# Design review of a nanobody against ferredoxin:thioredoxin reductase

The target was bacterial ferredoxin:thioredoxin reductase.

Target sequence: MPSEKSLELIRKYVDKYLGKTGTFTHPEPEVTEAVVQGLAAHVDTLGKPLCPCRFYPDKQEEITRRTWICPCDDMQQYKYCHCMLFVSEGGLPITEYLPEDHDGRQSYGDVADPSPDKAPRCKRGK

Starting nanobody, numbered sequentially along the chain: QVQLQESGGGLVQAGGSLRLSCAASGRTFIIFPMGWFRKAPGKEREFVAAISSFGDSTYYADSVKGRFAFSRDNAKNTVYLQMNSLKPEDTAVYYCVAMKNFGLDPLEPSSYNYWGQGTQVTVSS

Modelled complex:
């Protein structure tokens, strides 16, 4: 079980980042809770909020890079959250800025950013 | 509250192929890691494969690596196990499984909260 300190840290981060990005948590609270628990567990074990929704060959090696440290590179570049932690109002990840061949568009279709004026300011990938 | 339904099992000659499917129903399927375990007569359940929530990470048991491919289609709430170059020792009941949490060991049966009813795969020599 993640520590209460790390859970509180992650919940505060999530609340702040939702406001910053104008994104929403998933409409089913257990989705958000599972991701929050996973992030907090990684803070406890690794010292960084490594994305919990991937299997990693070596988590200690992975945290030497920024790629999957929440908010991950895809979230910062495309406003797209692989874990569905930061989503559109209807609970789908924002896909509007993804490259056309990105798996997220194939999985979820075209999902508009509800807050295009809020950070991160994204450009369509081509 | 997730229900898993396997299909695609059957009888096949050695060297042949089968594609197992597992349809998930209920809420929140789309974000959970999933896997396949199998049980042959007289043996304990053994890990076959695991796939991450968005499908970009997979693990395989050494005995199936290179022959089996695990994929997921989250739009259809379905996962697939493509089984190629089948051998008699692959004969087993195959179970689709799902976690409800992250950070668990994909090799351990106890990591998986949801289990399907199983589908029989029989490989004749």
């Amino acid at each position: 079980m993640p520590s209460e300190k790390s859970l509180e840290l992650i919940r505060k981060y999530v609340d702040k980042y939702l406001g910053k990005t104008g994104t929403f948590t998933h409409p089913e609270p257990e989705v958000t809770e599972a991701v929050v628990q996973g992030l907090a567990a990684h803070v406890d074990t690794l010292g960084k909020p490594l994305c919990p929704c991937r299997f990693y060959p070596d988590k200690q090696e992975e945290i030497t890079r920024r790629t999957w440290i929440c908010p991950c590179d895809d979230m910062q570049q495309y406003k797209y959250c692989h874990c569905m932690l930061f989503v559109s109002e209807g609970g789908l990840p924002i896909t509007e800025y993804l490259p056309e061949d990105h798996d997220g568009r194939q999985s979820y279709g075209d999902v508009a950013d509800p807050s295009p004026d809020k950070a991160p300011r994204c450009k369509r990938g081509k | 509250q997730v229900q898993l339904q396997e299909s695609g099992g059957g009888l096949v000659q050695a060297g042949g192929s089968l594609r197992l499917s597992c349809a998930a129903s209920g809420r929140t399927f789309i974000i959970f890691p999933m896997g396949w375990f199998r049980k042959a007569p007289g043996k304990e359940r053994e890990f076959v494969a695991a796939i991450s929530s968005f499908g970009d990470s997979t693990y395989y048991a050494d005995s199936v690596k290179g022959r089996f491919a695990f994929s997921r289609d989250n739009a259809k709430n379905t996962v697939y196990l493509q089984m190629n170059s089948l051998k008699p020792e692959d004969t087993a009941v195959y179970y689709c499984v799902a976690m409800k949490n992250f950070g668990l060991d994909p090799l351990e049966p106890s990591s998986y909260n949801y289990w399907g009813q199983g589908t029989q795969v029989t490989v004749s020599s």

All structures and effects on binding were computed rather than measured, and reflect a prediction model's assessment of the interface.

Step 1. The mutation p.Thr28Asp put an acid into CDR1, where threonine had rested against target Glu28 and Val31. The predicted effect was neutral, and the starting design remained the template, the best design so far. Asp28 made no lasting contact, which suggested that the threonine had contributed little in this pose.

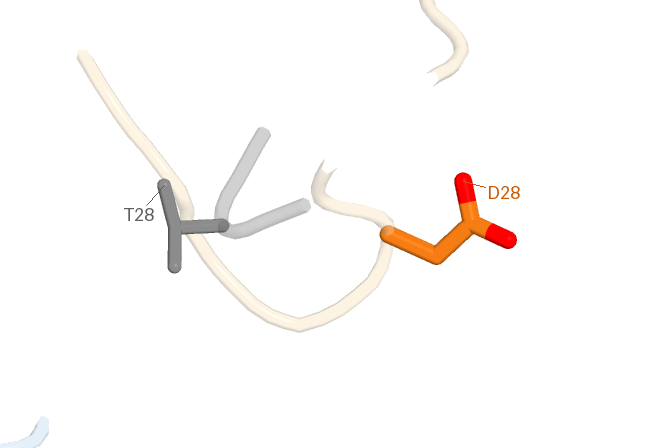
The p.Thr28Asp site, with the old binder laid onto the new pose, the old side chain gray and the new one orange; target residues, blue in close-ups, are too distant to appear. These views use one predicted model apiece and draw its polar contacts as dashes; a bond that most other predictions lack is treated as absent in the text.

Step 2. This step combined p.Arg27Phe in CDR1, p.Ser57His in CDR2 and p.Pro106Leu in CDR3. Arg27 had formed a salt bridge with target Glu28, while Ser57 and Pro106 touched target Phe55, the serine also hydrogen-bonding to its backbone. The predicted effect was negative, and the set was dropped. Phe27 lost contact, His57 turned to target Arg54, and Leu106 stayed on Phe55. Losing the salt bridge or the backbone bond may have contributed.

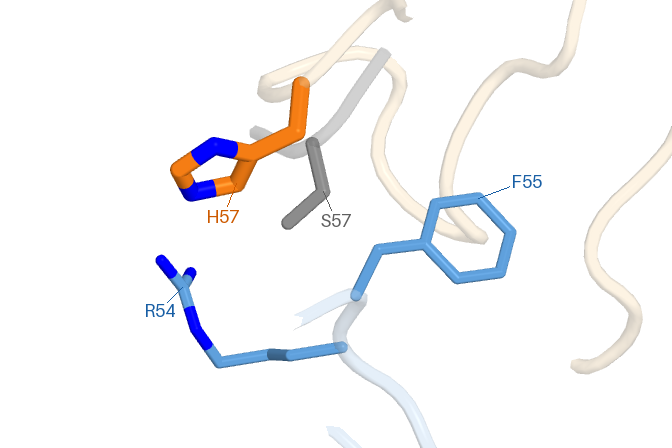
The p.Ser57His mutation beside target Arg54 and Phe55.

Step 3. In CDR3, p.Gly103Thr added a side chain where glycine had made no stable contact. The predicted effect was strongly positive, and this design became the template. Thr103 lay against target Gly38 and His42, and its backbone hydrogen-bonded to target Lys59. CDR1 contacts also rearranged, with Arg27 now pairing with target Glu30. The threonine probably filled space left open on the target helix by Gly38, which has no side chain.

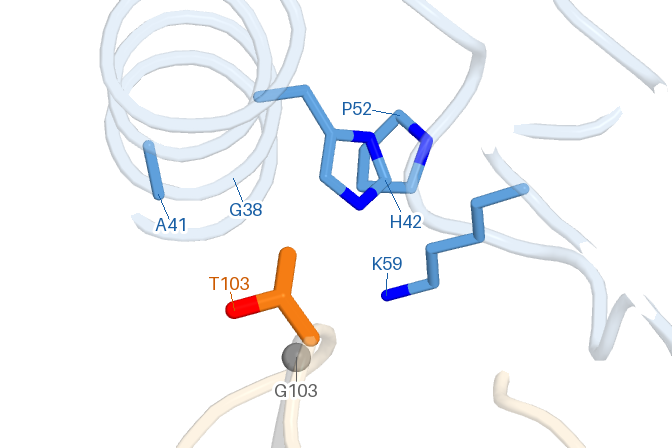
The p.Gly103Thr mutation among target Gly38, Ala41, His42, Pro52 and Lys59.

Step 4. Two CDR2 mutations came together, p.Asp56Asn and p.Tyr59Phe. Asp56 had made a salt bridge to target Arg54 and a hydrogen bond to target His82; Tyr59 had touched target Phe55 and bonded to the Tyr56 backbone beside it. Predicted binding was about unchanged, so the template stood. Asn56 hydrogen-bonded to target Cys53, Arg54 and His82, while Phe59 spread across target Phe55, Tyr56 and Pro57. These contacts may have offset those lost.

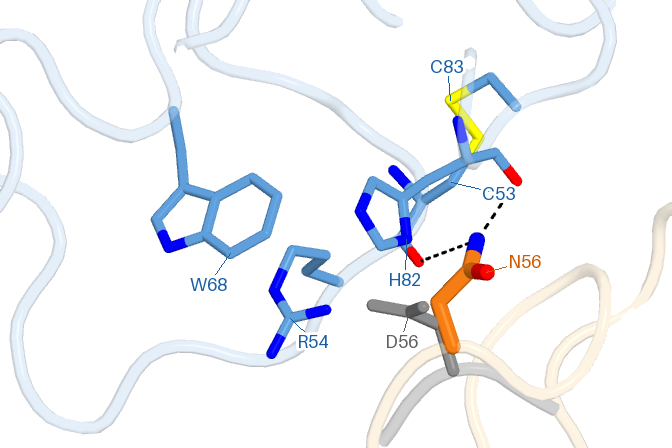
The p.Asp56Asn mutation near target Cys53, Arg54 and His82.

Step 5. CDR2 received p.Ser52Arg, p.Ser57Asn and p.Tyr59Phe. The old residues had hydrogen-bonded to the target backbone at Cys53, Phe55 and Tyr56, respectively. With a strongly negative predicted effect, the set was discarded. Arg52 and Asn57 kept their backbone bonds and added packing, but the pose shifted and CDR1 lost polar links to target Glu30. Since Phe59 had been tolerated in step 4, crowding by the replacements for the two serines seemed the likelier cause.

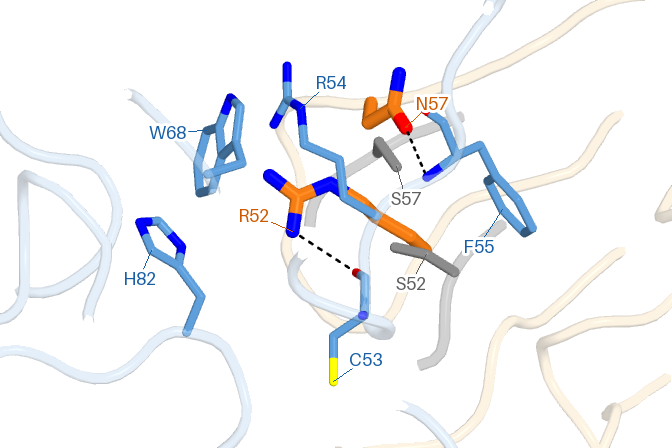
The p.Ser52Arg and p.Ser57Asn mutations along target Cys53, Arg54 and Phe55.

Step 6. Here p.Thr28Ile accompanied p.Thr103Ser. In the template, Thr28 hydrogen-bonded to target Glu30, and Thr103 covered target Gly38 and His42. The predicted effect was strongly negative, and neither was kept. Ile28 touched Glu30 without bonding, and the neighboring Arg27 salt bridge disappeared. Ser103 bonded to His42 but no longer reached Gly38. Either the missing methyl group or the weakened polar hold of CDR1 could have been responsible.

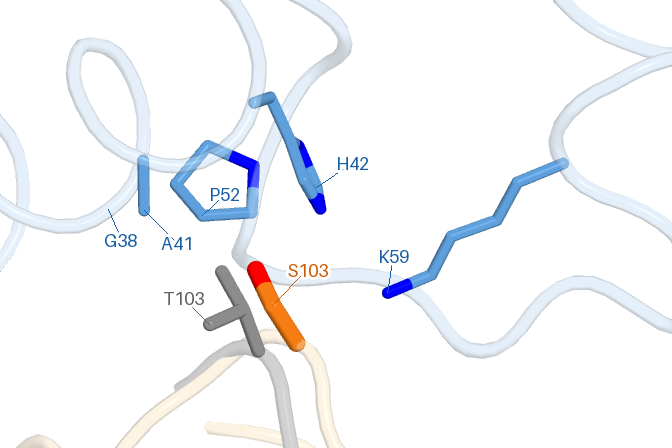
The p.Thr103Ser mutation with target Gly38, His42 and Lys59.

Step 7. On its own, p.Thr28Lys replaced the hydroxyl bonded to target Glu30 with a long, positively charged side chain. The prediction came out negative, leaving the template in place. Lys28 formed a salt bridge with target Glu28, but binder Ile30 and Ile31 came away from target Val31 and Ala34, respectively. The new charge pair apparently did not repay the lost hydrogen bond and packing.

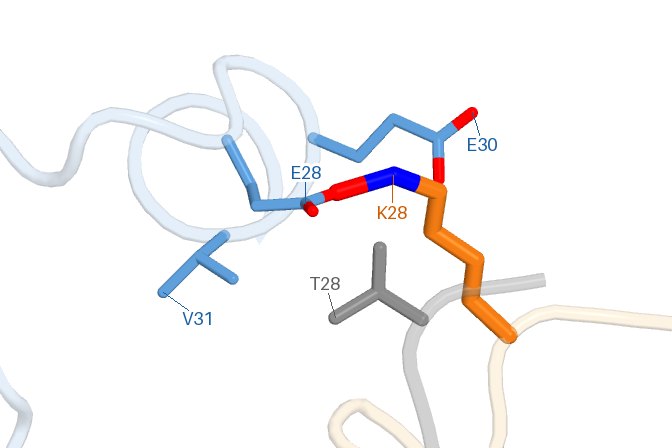
The p.Thr28Lys mutation near target Glu28, Glu30 and Val31.

Step 8. Aromatic rings entered CDR1 and CDR3 through p.Ile30Phe and p.Thr103Phe. Ile30 had leaned on target Val31, and Thr103 on target Gly38 and His42. The pair had a negative predicted effect and was set aside. Phe30 moved to target Met84, while Phe103 met target Gly38 and Ala41 but gave up His42 and the bond to target Lys59. One or both rings may have been too bulky to preserve the earlier fit.

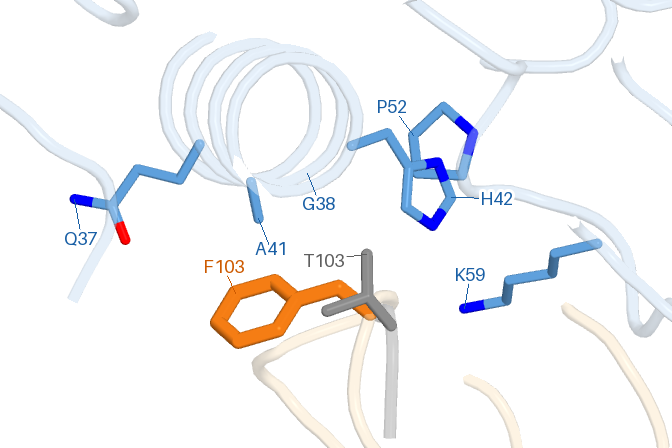
The p.Thr103Phe mutation beside target Gly38, Ala41 and His42.

Step 9. The mutations p.Arg27Leu and p.Thr103Ile replaced the arginine paired with target Glu30 and the threonine lying on target Gly38 and His42. The computed effect was neutral, and the template was retained. Leu27 had no persistent partner, whereas Ile103 touched target Ala41 and His42 and kept the backbone bond to target Lys59. This suggested that the salt bridge was dispensable, and that a compact, beta-branched shape mattered more at binder position 103 than a hydroxyl.

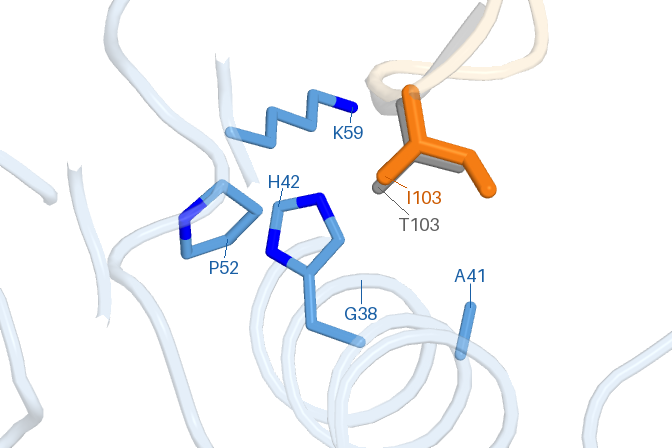
The p.Thr103Ile mutation with target Ala41, His42 and Lys59.

Step 10. In CDR1, p.Ile31Val trimmed one carbon from a side chain spanning target Glu30, Val31 and Ala34. Its predicted effect was negative, so isoleucine stayed. The valine reached only target Val31. Binder Arg27 switched from target Glu30 to Glu28, and binder Thr28 lost its hydrogen bond. Isoleucine's extra reach probably helped seat the loop on this helix.

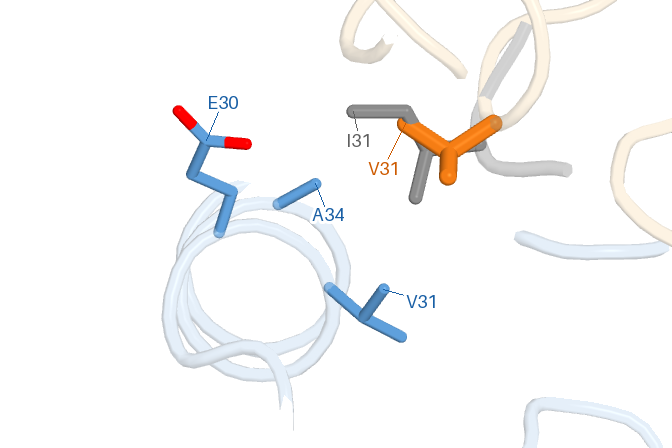
The p.Ile31Val mutation facing target Glu30, Val31 and Ala34.

Step 11. This step paired p.Ser57Thr with p.Phe102Leu. Ser57 had bonded to the backbone of target Phe55, and Phe102 in CDR3 had covered target Ala34, Val35, Pro52 and Cys53. The predicted effect was positive, and both entered the template. Thr57 kept the bond and added packing against Phe55, while Leu102 held the same hydrophobic patch except for Cys53. Binder Arg27 also gained a salt bridge to target Glu28. The added contacts may have helped, but neither mutation was tested alone.

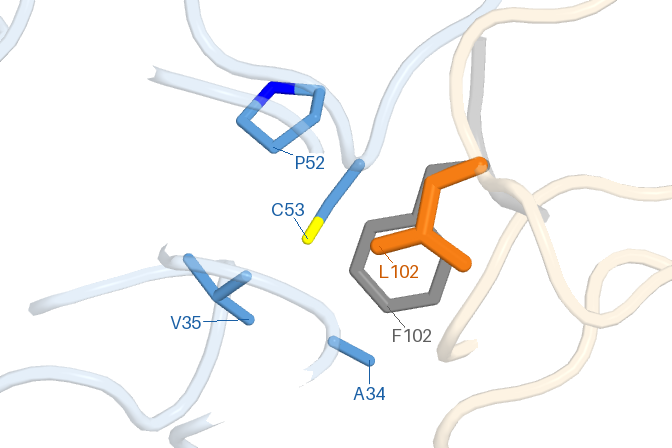
The p.Phe102Leu mutation at target Ala34, Val35, Pro52 and Cys53.

Step 12. With p.Tyr59His, a smaller ring replaced the tyrosine that touched target Phe55 and bonded to the backbone of target Tyr56. The prediction showed no appreciable change, and tyrosine was retained. His59 kept only the Phe55 contact. As in step 4, ring packing appeared to matter more here than the hydroxyl's bond.

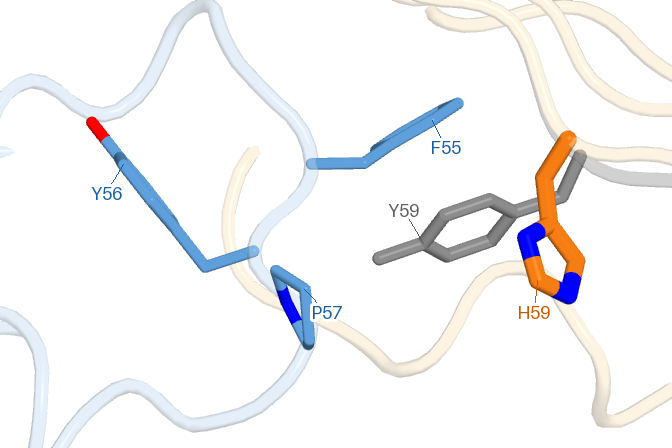
The p.Tyr59His mutation beside target Phe55, Tyr56 and Pro57.

Step 13. All three loops changed, through p.Pro33Lys, p.Thr57Ser and p.Leu102Trp. Pro33 and Thr57 had touched target Phe55, and Leu102 had rested on target Ala34, Val35 and Pro52. Together they had a positive predicted effect and formed the new template. Lys33 hydrogen-bonded to the backbone of target Pro52 and Arg54 while lying along Cys53 and Phe55. Trp102 extended the hydrophobic contact to Cys53, and the restored Ser57 kept its backbone bond. Lysine's amine suits exposed carbonyls and tryptophan offers a broad surface, so either could have driven the gain.

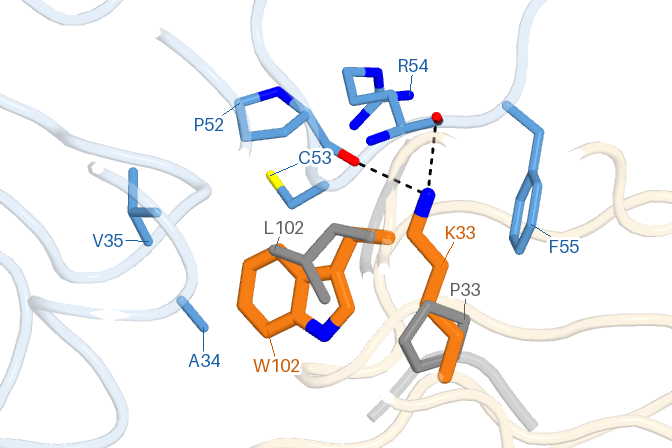
The p.Leu102Trp and p.Pro33Lys mutations with target Ala34, Val35 and Pro52 through Phe55.

Step 14. The mutations p.Ile51Asn, p.Tyr59Lys and p.Pro106Asp altered the surroundings of target Phe55, which Tyr59 and Pro106 had pressed against and Ile51 had only grazed. The predicted effect was strongly negative, and all were rejected. Binder Lys59 and Asp106 still touched Phe55, but binder Lys33 lost both bonds to the target backbone. Charges probably suited the hydrophobic ring poorly, and replacing Ile51 may have disturbed the support for CDR2.

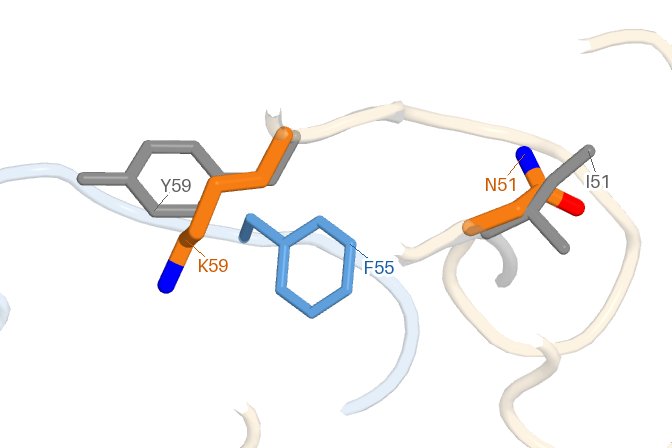
The p.Tyr59Lys and p.Ile51Asn mutations near target Phe55.

Step 15. Next came p.Ser52Tyr, p.Tyr59Pro and p.Pro106Ser. Ser52 had only brushed target Cys53 and Phe55, while the other two sat against Phe55. A strongly negative predicted effect left the template unchanged. Tyr52 lay across target Cys53 to Phe55, Pro59 kept its contact, and Ser106 disengaged. The pose moved, and binder Lys33 lost its bond to target Pro52. As in step 5, bulk at binder position 52 may have displaced the nanobody, although the new proline could also have strained CDR2.

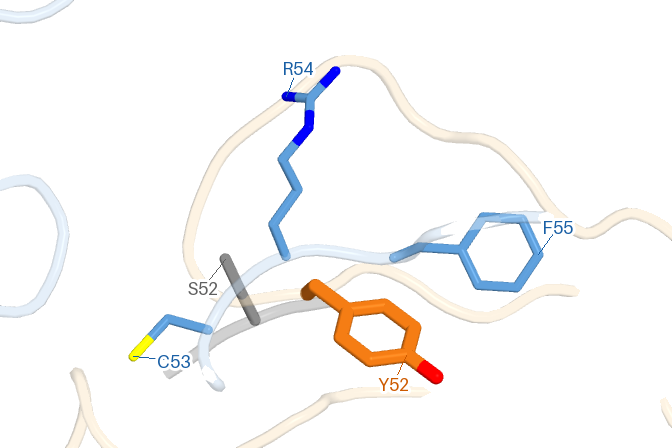
The p.Ser52Tyr mutation against target Cys53, Arg54 and Phe55.

Step 16. This step combined p.Ile30Arg, p.Ile51Gly and p.Phe54Val. Ile30 had touched target Val31, Ile51 had scarcely reached target Phe55, and Phe54 had nestled against target Val31, Cys83 and Met84. The computed effect was strongly negative, and none was carried forward. Arg30 moved to Met84, Gly51 remained peripheral, and Val54 made only glancing contacts. Loss of the aromatic packing was a plausible cause, perhaps compounded by a looser backbone at the glycine.

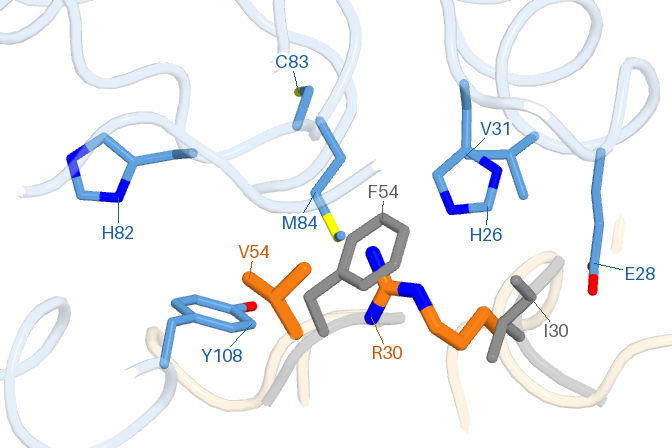
The p.Phe54Val and p.Ile30Arg mutations near target Val31, His82, Cys83, Met84 and Tyr108.

Step 17. The template received p.Ile31Ala, p.Phe54Tyr and p.Ser57Thr. Ile31 had contacted target Glu30 and Val31, Phe54 the target's Val31, Cys83 and Met84, and Ser57 the target's Arg54 and Phe55. The prediction was strongly negative, so the set was dropped. Ala31 kept only Glu30, Tyr54 kept only Met84, and Thr57 hardly engaged. Because Thr57 had been part of the gain in step 11, the thinner packing on target Val31 seemed the more likely explanation.

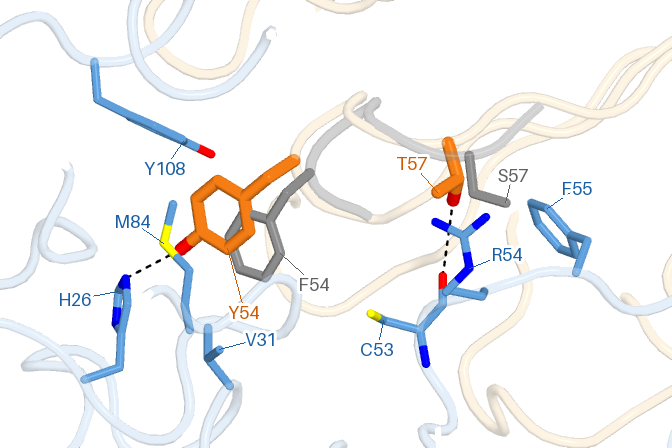
The p.Phe54Tyr and p.Ser57Thr mutations with target Val31, Arg54, Phe55 and Met84.

Step 18. Here p.Ile31Tyr was joined by p.Asp56Asn. Ile31 had rested on target Glu30 and Val31, and Asp56 had engaged target Arg54 and His82. The predicted effect was negative, and the template stood. Tyr31 kept both contacts and hydrogen-bonded to Glu30, while binder Thr28 lost its own bond to that residue. Asn56 traded the salt bridge for hydrogen bonds, a change tolerated in step 4, so the larger ring in CDR1 was the likelier cause.

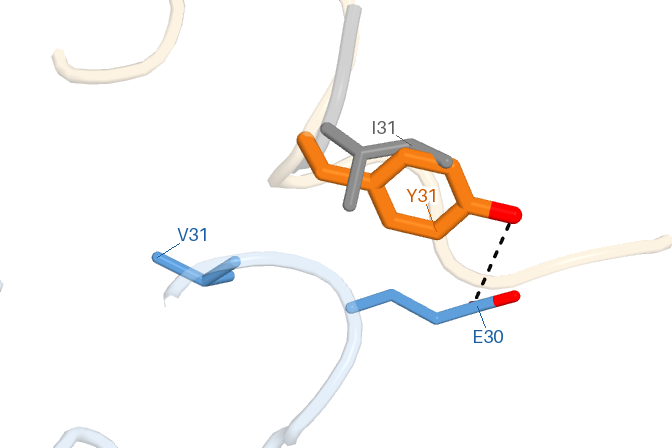
The p.Ile31Tyr mutation beside target Glu30 and Val31.

The best design overall was the template from step 13, which differed from the start by p.Pro33Lys, p.Phe102Trp and p.Gly103Thr. Their combined predicted effect was strongly positive, and the interface was modelled with confidence.

Final sequence: QVQLQESGGGLVQAGGSLRLSCAASGRTFIIFKMGWFRKAPGKEREFVAAISSFGDSTYYADSVKGRFAFSRDNAKNTVYLQMNSLKPEDTAVYYCVAMKNWTLDPLEPSSYNYWGQGTQVTVSS

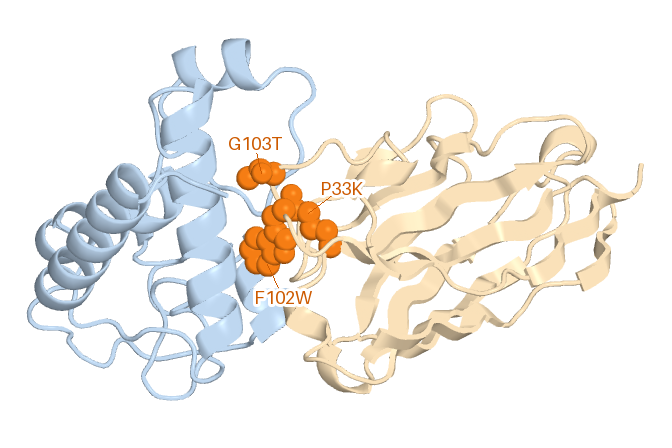
The whole final complex, with the target pale blue, the binder pale orange and side chains that differ from the start as orange spheres.

Along the target helix from Glu30 to His42, the predictions favored closely fitted side chains. The clearest preference was for a beta-branched residue at binder position 103, with threonine retained and isoleucine apparently tolerated. Binder position 102 suited a sizeable hydrophobic residue over target Ala34, Val35 and Pro52. In CDR1, Ile31 and a Thr28 hydrogen-bonded to target Glu30 were preferred, while Arg27 appeared replaceable.

Around the target loop from Pro52 to Phe55, the predictions favored hydrogen bonds to the backbone, supplied by binder Ser57 and by binder Lys33, whose gain came in combination with Trp102. They also favored uncharged packing around target Phe55, from an aromatic ring at binder position 59 and proline at 106. Binder Phe54 linked target Val31 to Cys83 and Met84, and binder Asp56 provided a polar partner for target Arg54 and His82.

The predictions disfavored lysine at binder position 28 and a shorter side chain at 31. On the less certain evidence of combined mutations, they also argued against bulk at binder position 52, charges beside target Phe55, serine or phenylalanine at 103, and replacement of binder Ile30, Ile51, Phe54 or Pro106.